An acidic surface with exposed nonpolar patches poses two problems at once: a binder must cover the greasy parts while finding polar partners for the carboxylates it shields from water. This site on a TRAM domain-containing protein from Haloarcula is such a surface, with arginines mixed in, and the binder is an antibody Fv. All structures here are computed, as is every verdict on whether a replacement strengthens binding, weakens it or leaves it alone.

Target: MLKQQQRSCERASVVVSPMDDDGRMELRDVEADETYEVVDYIDSELATKLRSLSAGEAVNLELLSGSESGVFGAVRIESSGPSARFQ

Starting design: VH: DVQLQESGPSLVKPSQTLSLTCSVTGDSDTGGMYSWIRKFPGNRLEYMGYVSLFGFVFYNPSLKSRISITRDTSKNQYYLDLNSVTTEDTATYYCANQFRLYWGQGTLVTVSA VL: DIVLTQSPATLSVTPGNSVSLSCRASQSVDDYLHWYQQKSHESPRLLIKYATTLESGIPSRFSGSGSGTDFTLSINSVETEDFGMYFCQQQYGSLLTFGGGTKLEIK

The two are predicted to dock like this:
């Protein structure tokens, strides 16, 4: 039931505000040019990986929508995203 | 300021289910990984698991089939159910926030016939 | 499981002297190592987060150092209120683990 309404989506993103002491971080979806927040994480290991990111770093995230627009839970880091910008 | 308060029975009989509530006050926008930790007689601490704001869970493998951690966002409460308890489950039970690293006051639960 | 080994198990000190408490992890936890103080009948109190960051409201006589596998909590000029148990905790993996503790007691 609940899973039918919590669709996952993938967003190629750049960190705007790194994870703070409350576990919140802010990213920009580079394709939609929209800022969104991540406030939850599928597990502690993912939270650890995302905490290491600084502003301006790219990451491709699989996300689940929360009850509020623009607020998400992170499920995984996807291997093919903006971080591979063909430098 | 955020405060966490554990509540529930202080005495549970063997084979019953231990049910505890963690009430969170003082409002927080935190990523919602709230965990349960217990301290046995003799000061050994054991991490039991967490539930997140979106309902993601992790359980300590040593407790796997006996434990359930759930939440009610409308009440800002987090719940621990531990099935089929024995006297070895006697401990002080704490809830904690895994990002802010705040612990509740703790509640002693004794499992005794 | 990531095992945290704390030493010594008990540390006797005269107030005014300085001490160091050790926590060693069985594998790297990067900087995901926290230190707590717990006095009798109280909940754990966070002292140091992420190996070296002093928690707000904690006296500056407390400091943390280390990364990876070897971590130290230092207390300069121990005060009588500092006696009690000290635990390290790692948050690198999903299964959080704790050290066995060091009891700091008056000499």
């Amino acid at each position: 039931m609940l899973k039918q309404q919590q669709r996952s989506c993938e967003r190629a993103s750049v960190v705007v505000s790194p994870m703070d002491d409350d576990g919140r971080m802010e990213l920009r979806d580079v394709e939609a040019d929209e800022t969104y927040e991540v406030v939850d994480y599928i597990d502690s290991e993912l939270a650890t990986k995302l905490r290491s990111l600084s502003a301006g770093e790219a990451v491709n995230l699989e996300l689940l929508s929360g009850s509020e627009s623009g607020v998400f839970g992170a499920v995984r880091i996807e291997s093919s995203g903006p971080s591979a910008r063909f430098q | 300021d955020v405060q966490l308060q554990e509540s529930g029975p202080s005495l549970v009989k063997p084979s019953q289910t231990l049910s505890l509530t963690c009430s969170v006050t003082g409002d927080s926008d935190t990523g919602g990984m709230y965990s349960w930790i217990r301290k046995f007689p003799g000061n050994r601490l054991e991490y039991m698991g967490y539930v997140s704001l979106f309902g993601f869970v992790f359980y300590n493998p040593s407790l796997k089939s006996r434990i359930s951690i759930t939440r009610d966002t409308s009440k800002n409460q987090y719940y621990l159910d531990l099935n089929s308890v024995t006297t070895e489950d006697t401990a002080t039970y704490y809830c904690a926030n895994q990002f802010r690293l705040y612990w509740g006051q703790g509640t002693l639960v004794t499992v005794s016939a | 499981d990531i095992v945290l080994t704390q030493s010594p198990a008990t540390l006797s000190v005269t107030p005014g002297n300085s001490v160091s408490l050790s926590c060693r992890a069985s594998q790297s936890v990067d900087d995901y190592l926290h230190w707590y103080q717990q006095k009798s009948h109280e909940s754990p109190r966070l002292l140091i987060k992420y190996a070296t960051t002093l928690e707000s409201g904690i006296p500056s006589r407390f400091s943390g150092s280390g990364s990876g596998t070897d971590f130290t909590l230092s207390i300069n000029s121990v005060e009588t209120e500092d006696f009690g148990m000290y635990f390290c905790q790692q948050q690198y993996g999903s299964l959080l683990t704790f050290g066995g503790g060091t009891k700091l007691e008056i000499k």

Numbering is sequential along each chain. Binder residues carry VH or VL, and unprefixed residues belong to the target. Each candidate is built from and compared with the parent, the best design so far.

## Candidate 1

VL K49->Y with VL S94->H is expected to hurt. In the parent, framework residue VL K49 forms a salt bridge with D21, and VL S94 in CDR-L3 grazes D43, S44 and E45. Tyrosine cannot supply the lost charge, but the candidate has no reliable pose in which to check that explanation.

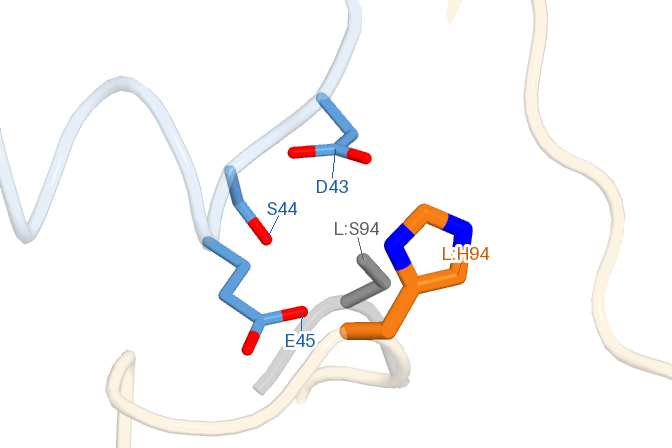
VL S94->H beside D43, S44 and E45, with the old side chain gray, the new one orange and target residues blue. These views use one predicted model apiece and draw its polar contacts as dashes; only those that persist from model to model count as bonds in the text.

## Candidate 2

With VH F54->Q and VL G93->H, binding is predicted to be much weaker. VH F54 in CDR-H2 lies against V39, D40, S65, G66, F72 and G73, whereas VL G93 only brushes S44. The new complex cannot be placed with confidence. Losing the ring's broad packing is a plausible cause, though histidine might also crowd CDR-L3.

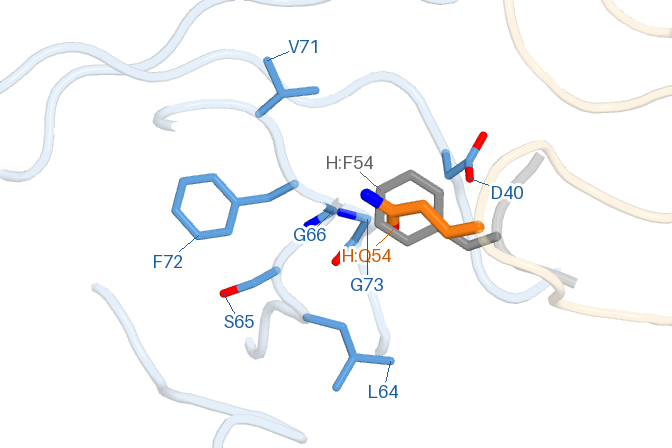
VH F54->Q near D40, S65, G66, F72 and G73.

## Candidate 3

VH F56->L and VH F99->I are expected to hurt badly. The parent's VH F56 covers D40, Y41, I42 and L64, while VH F99 in CDR-H3 meets M19, D22, G23, Y41 and A47. Both replacements remain hydrophobic, suggesting that ring size or shape matters at one or both positions. The new contacts are too uncertain to describe.

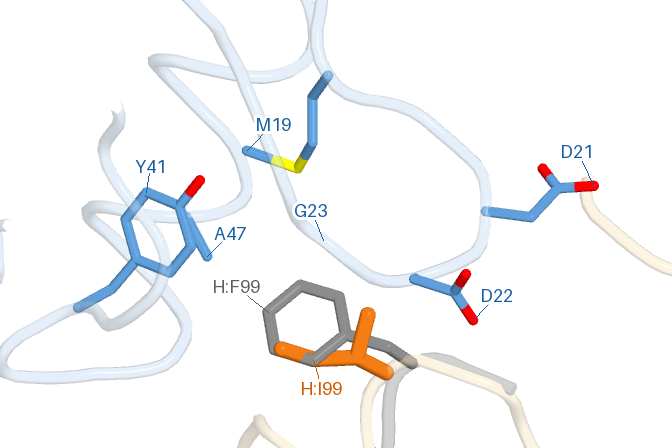
VH F99->I laid onto the parent's pose, among M19, D22, G23, Y41 and A47.

## Candidate 4

The modelled interface deteriorates with VH F99->Y and VH R100->K. Tyrosine keeps most of the ring's contacts but loses M19, and lysine preserves the salt bridge to D22. A hydroxyl may suit this patch poorly, or lysine may be an imperfect substitute for arginine's broad charged group.

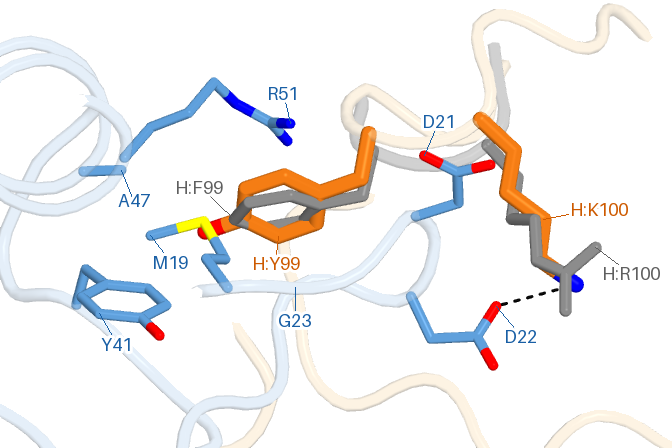
VH F99->Y and VH R100->K near M19, D21, D22 and Y41.

## Candidate 5

Carrying VH F54->V and VL Y32->K, this candidate is predicted to bind more weakly. Valine retains the backbone hydrogen bond to D40 but packs against only D40 and G73. In CDR-L1, lysine still touches T48 but lacks the tyrosine's hydrogen bonds to R51 and the T48 backbone. The VL D31 salt bridge to R51 also disappears, perhaps because a new positive charge disturbs that arginine.

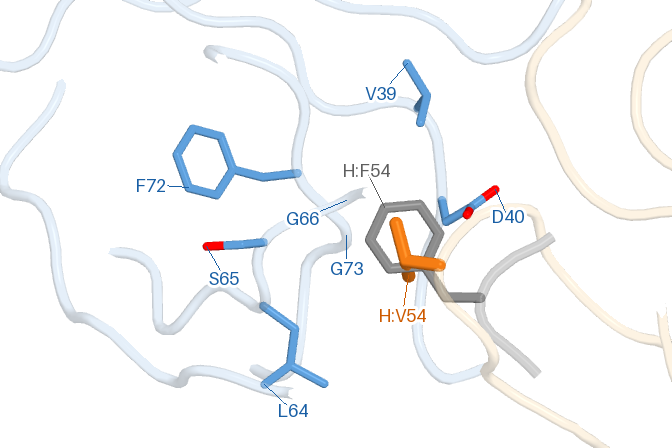
VH F54->V beside V39, D40, F72 and G73.

## Candidate 6

VH G32->K plus VH R100->I is expected to hurt. The CDR-H1 lysine only skims D22, where glycine skimmed V39 and D40. Isoleucine gives up the D22 salt bridge and finds no stable partner, so the added positive charge apparently fails to replace the one removed.

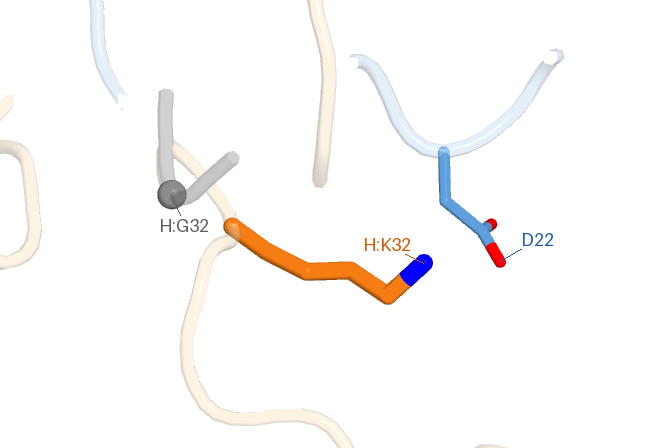
VH G32->K near D22.

## Candidate 7

Weaker binding is predicted for VH G31->Y with VH R100->H. Where glycine made little contact, tyrosine packs against D22, G23, D40 and Y41 and hydrogen-bonds to R51, but in a different pose. Histidine loses the D22 salt bridge and merely grazes S44. The new contacts may therefore come at the expense of the original arrangement.

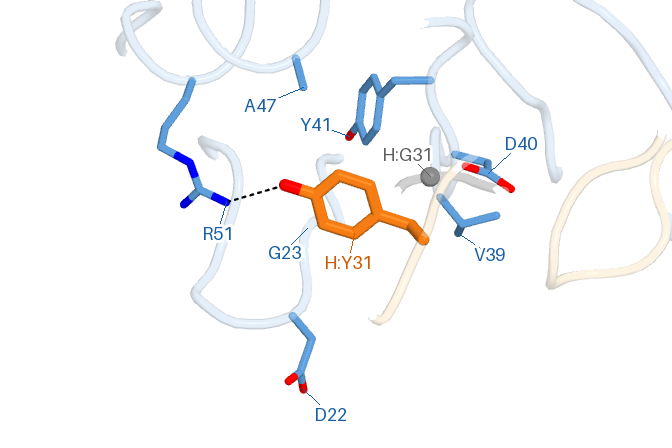
VH G31->Y among D22, G23, D40, Y41 and R51, with the parent laid onto the new pose.

## Candidate 8

VL Q91->M and VL L96->Y leave predicted binding about the same. Methionine, like glutamine, scarcely reaches T48. Tyrosine adds packing and a hydrogen bond to S44 that leucine lacked, while VH Q98 loses its own bond to S44. This looks like an even trade, and the starting design remains the parent.

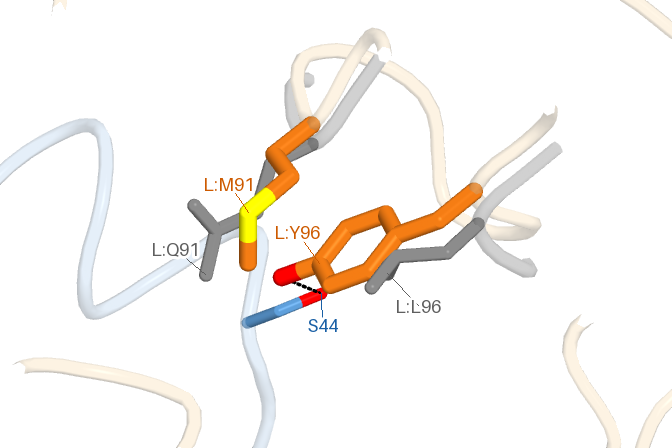
VL L96->Y and VL Q91->M, shown with S44.

## Candidate 9

With VH G31->S and VH M33->F, the modelled interface improves. Serine stays marginal, near D22. Phenylalanine keeps methionine's contacts with Y41 and D43 and extends to S44, although the VH Q98 hydrogen bond is lost. A rigid ring may cover the start of this target helix better, but its contribution is not isolated. Both replacements enter the parent.

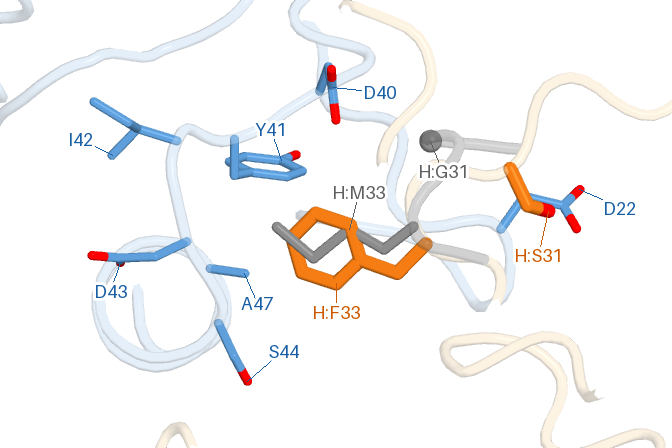
VH M33->F and VH G31->S near D22, Y41, D43 and S44.

## Candidate 10

VH Y50->W combined with VH F99->P is expected to hurt. The pose changes: tryptophan rests on L64 instead of hydrogen-bonding to the S44 backbone, and proline meets I42 instead of D22, G23 and Y41. The missing hydroxyl, the added bulk or proline's constraint on CDR-H3 could each contribute.

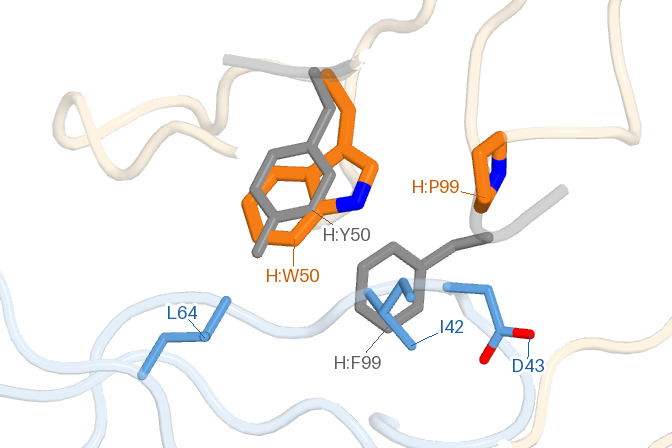
VH F99->P and VH Y50->W near I42, D43 and L64, with the parent laid onto the new pose.

## Candidate 11

The candidate with VH T30->R and VL S94->N is predicted to bind more tightly. Serine packed against E45, while asparagine also reaches D43, hydrogen-bonding to it and to the backbone of S44 and E45. An amide seems well suited to the exposed polar groups where this helix begins. VH Q98 also regains its bond to S44. Arginine only brushes R24, where threonine had no stable contact, and both replacements are carried forward.

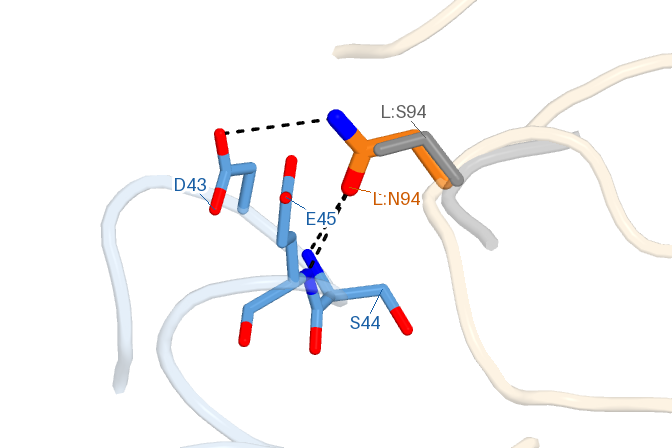
VL S94->N beside D43, S44 and E45.

## Candidate 12

After VH G32->S and VH V57->T, the modelled interface deteriorates sharply. Neither original residue made much contact. Serine now hydrogen-bonds to D40 and threonine grazes S67, but the pose shifts. VH Q98 loses its bond to S44, VL N94 its bond to D43, and VL K49 its salt bridge to D21, which probably outweighs the gain.

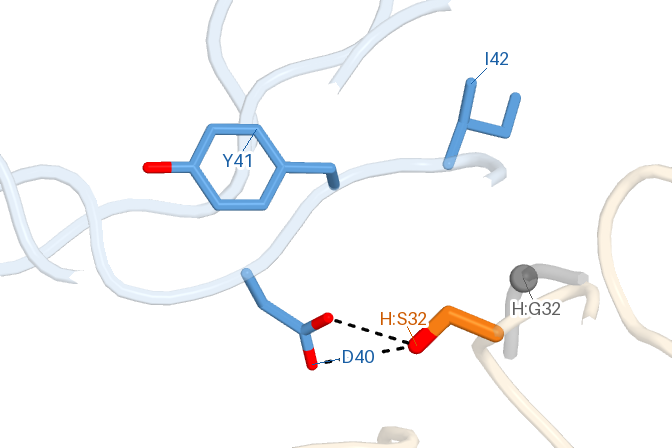
VH G32->S near D40, Y41 and I42, with the parent laid onto the new pose.

## Candidate 13

VH G55->R and VH F99->L are predicted to weaken binding. Arginine, like glycine, hardly engages D40. Leucine only skims D21, D22 and G23, giving up the ring's packing, and the VL K49 salt bridge is lost. The smaller side chain appears to leave this patch underfilled.

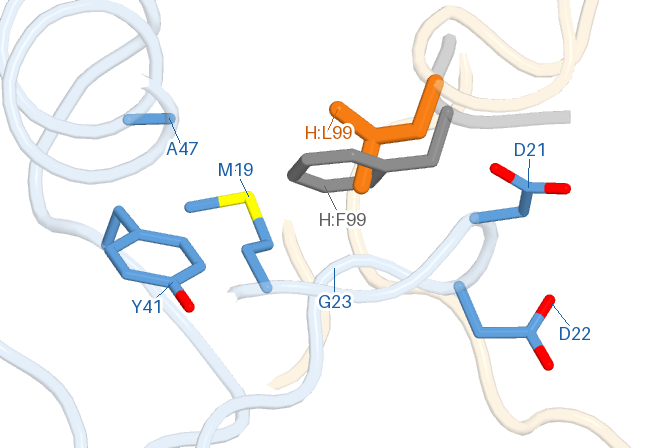
VH F99->L among M19, D21, D22, G23, Y41 and A47.

## Candidate 14

VH R30->D with VH L53->H is expected to hurt greatly. Aspartate remains at the fringe of R24 without forming a salt bridge. Histidine keeps leucine's contacts with D40 but loses V39, while S44 loses packing from VH Y50 and its bond to VH Q98. These modest changes do not fully explain so large a decline.

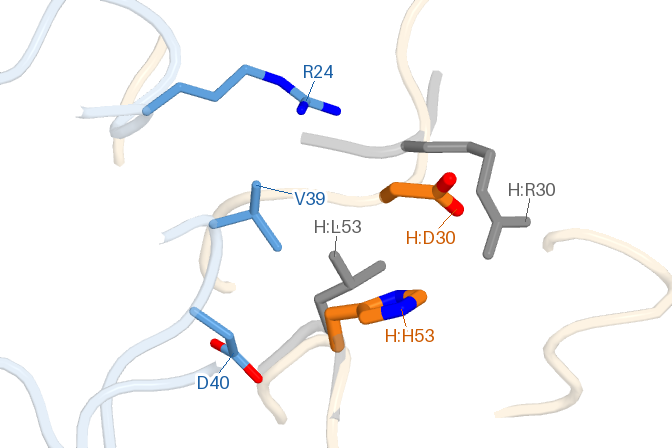
VH L53->H and VH R30->D near R24, V39 and D40.

## Candidate 15

VH D29->K and VL L96->S are expected to help. VH D29 paired with R24 in the starting design but has no stable contact in the parent, and lysine only grazes R24. Neither VL L96 nor its serine holds on to the target. Elsewhere, VL Y92 gains packing on T48 and the VL G93 backbone bonds to S44, while VH F99 loses A47 and VL Q91 loses a backbone bond to T48. The benefit may be indirect, through a resettling of CDR-L3. Both replacements are kept.

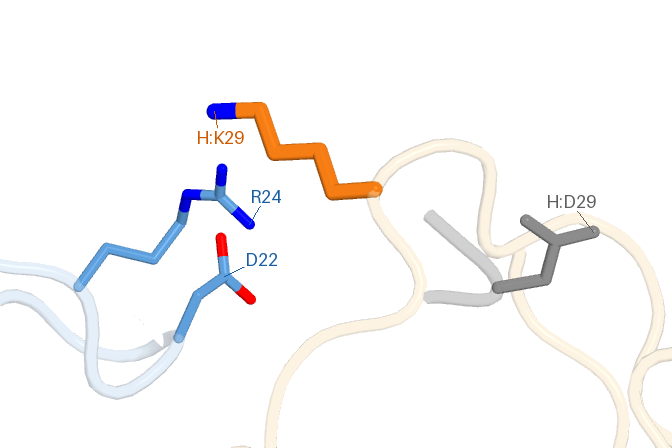
VH D29->K near D22 and R24, with the parent laid onto the new pose.

## Final design

Candidate 15 is the best overall and is predicted to bind far more tightly than the start. It carries VH D29->K, VH T30->R, VH G31->S, VH M33->F, VL S94->N and VL L96->S.

Sequence: VH: DVQLQESGPSLVKPSQTLSLTCSVTGDSKRSGFYSWIRKFPGNRLEYMGYVSLFGFVFYNPSLKSRISITRDTSKNQYYLDLNSVTTEDTATYYCANQFRLYWGQGTLVTVSA VL: DIVLTQSPATLSVTPGNSVSLSCRASQSVDDYLHWYQQKSHESPRLLIKYATTLESGIPSRFSGSGSGTDFTLSINSVETEDFGMYFCQQQYGNLSTFGGGTKLEIK

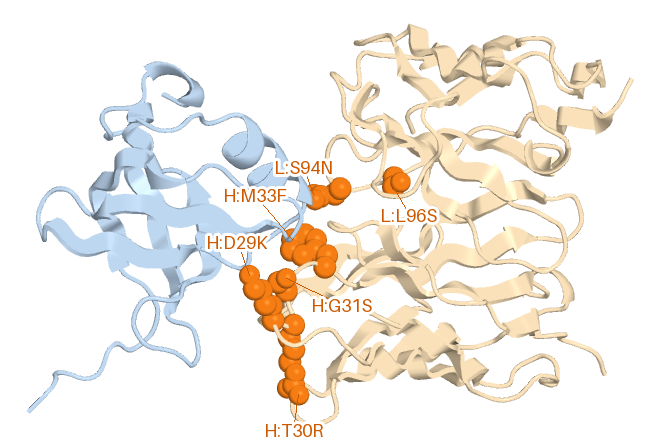
The final complex, with the target pale blue, the binder pale orange and side chains that differ from the start as orange spheres.

## What this target wants

The predictions favor aromatic packing surrounded by well-placed polar partners, though paired replacements make each position's preference an inference. Phenylalanines carry the packing: VH F54 by V39 and F72, VH F56 by I42 and L64, VH F99 by M19 and Y41, and VH F33 across Y41, D43 and S44.

The acidic D21 and D22 favor positive partners, VH R100 and VL K49, while R51 is served by acidic VL D31 and the tyrosines VL Y32 and VL Y50. D40 takes hydrogen bonds from VH S52 and the backbone of VH L53 and VH F54. The start of the helix suits the amides of VL N94 and VH Q98 and the hydroxyl of VH Y50.

The predictions argue against shrinking the contact rings, removing the salt bridges to D21 and D22, or replacing VH G32 or nonpolar VH L53. They also disfavor gaining a local contact at the cost of displacing the established pose.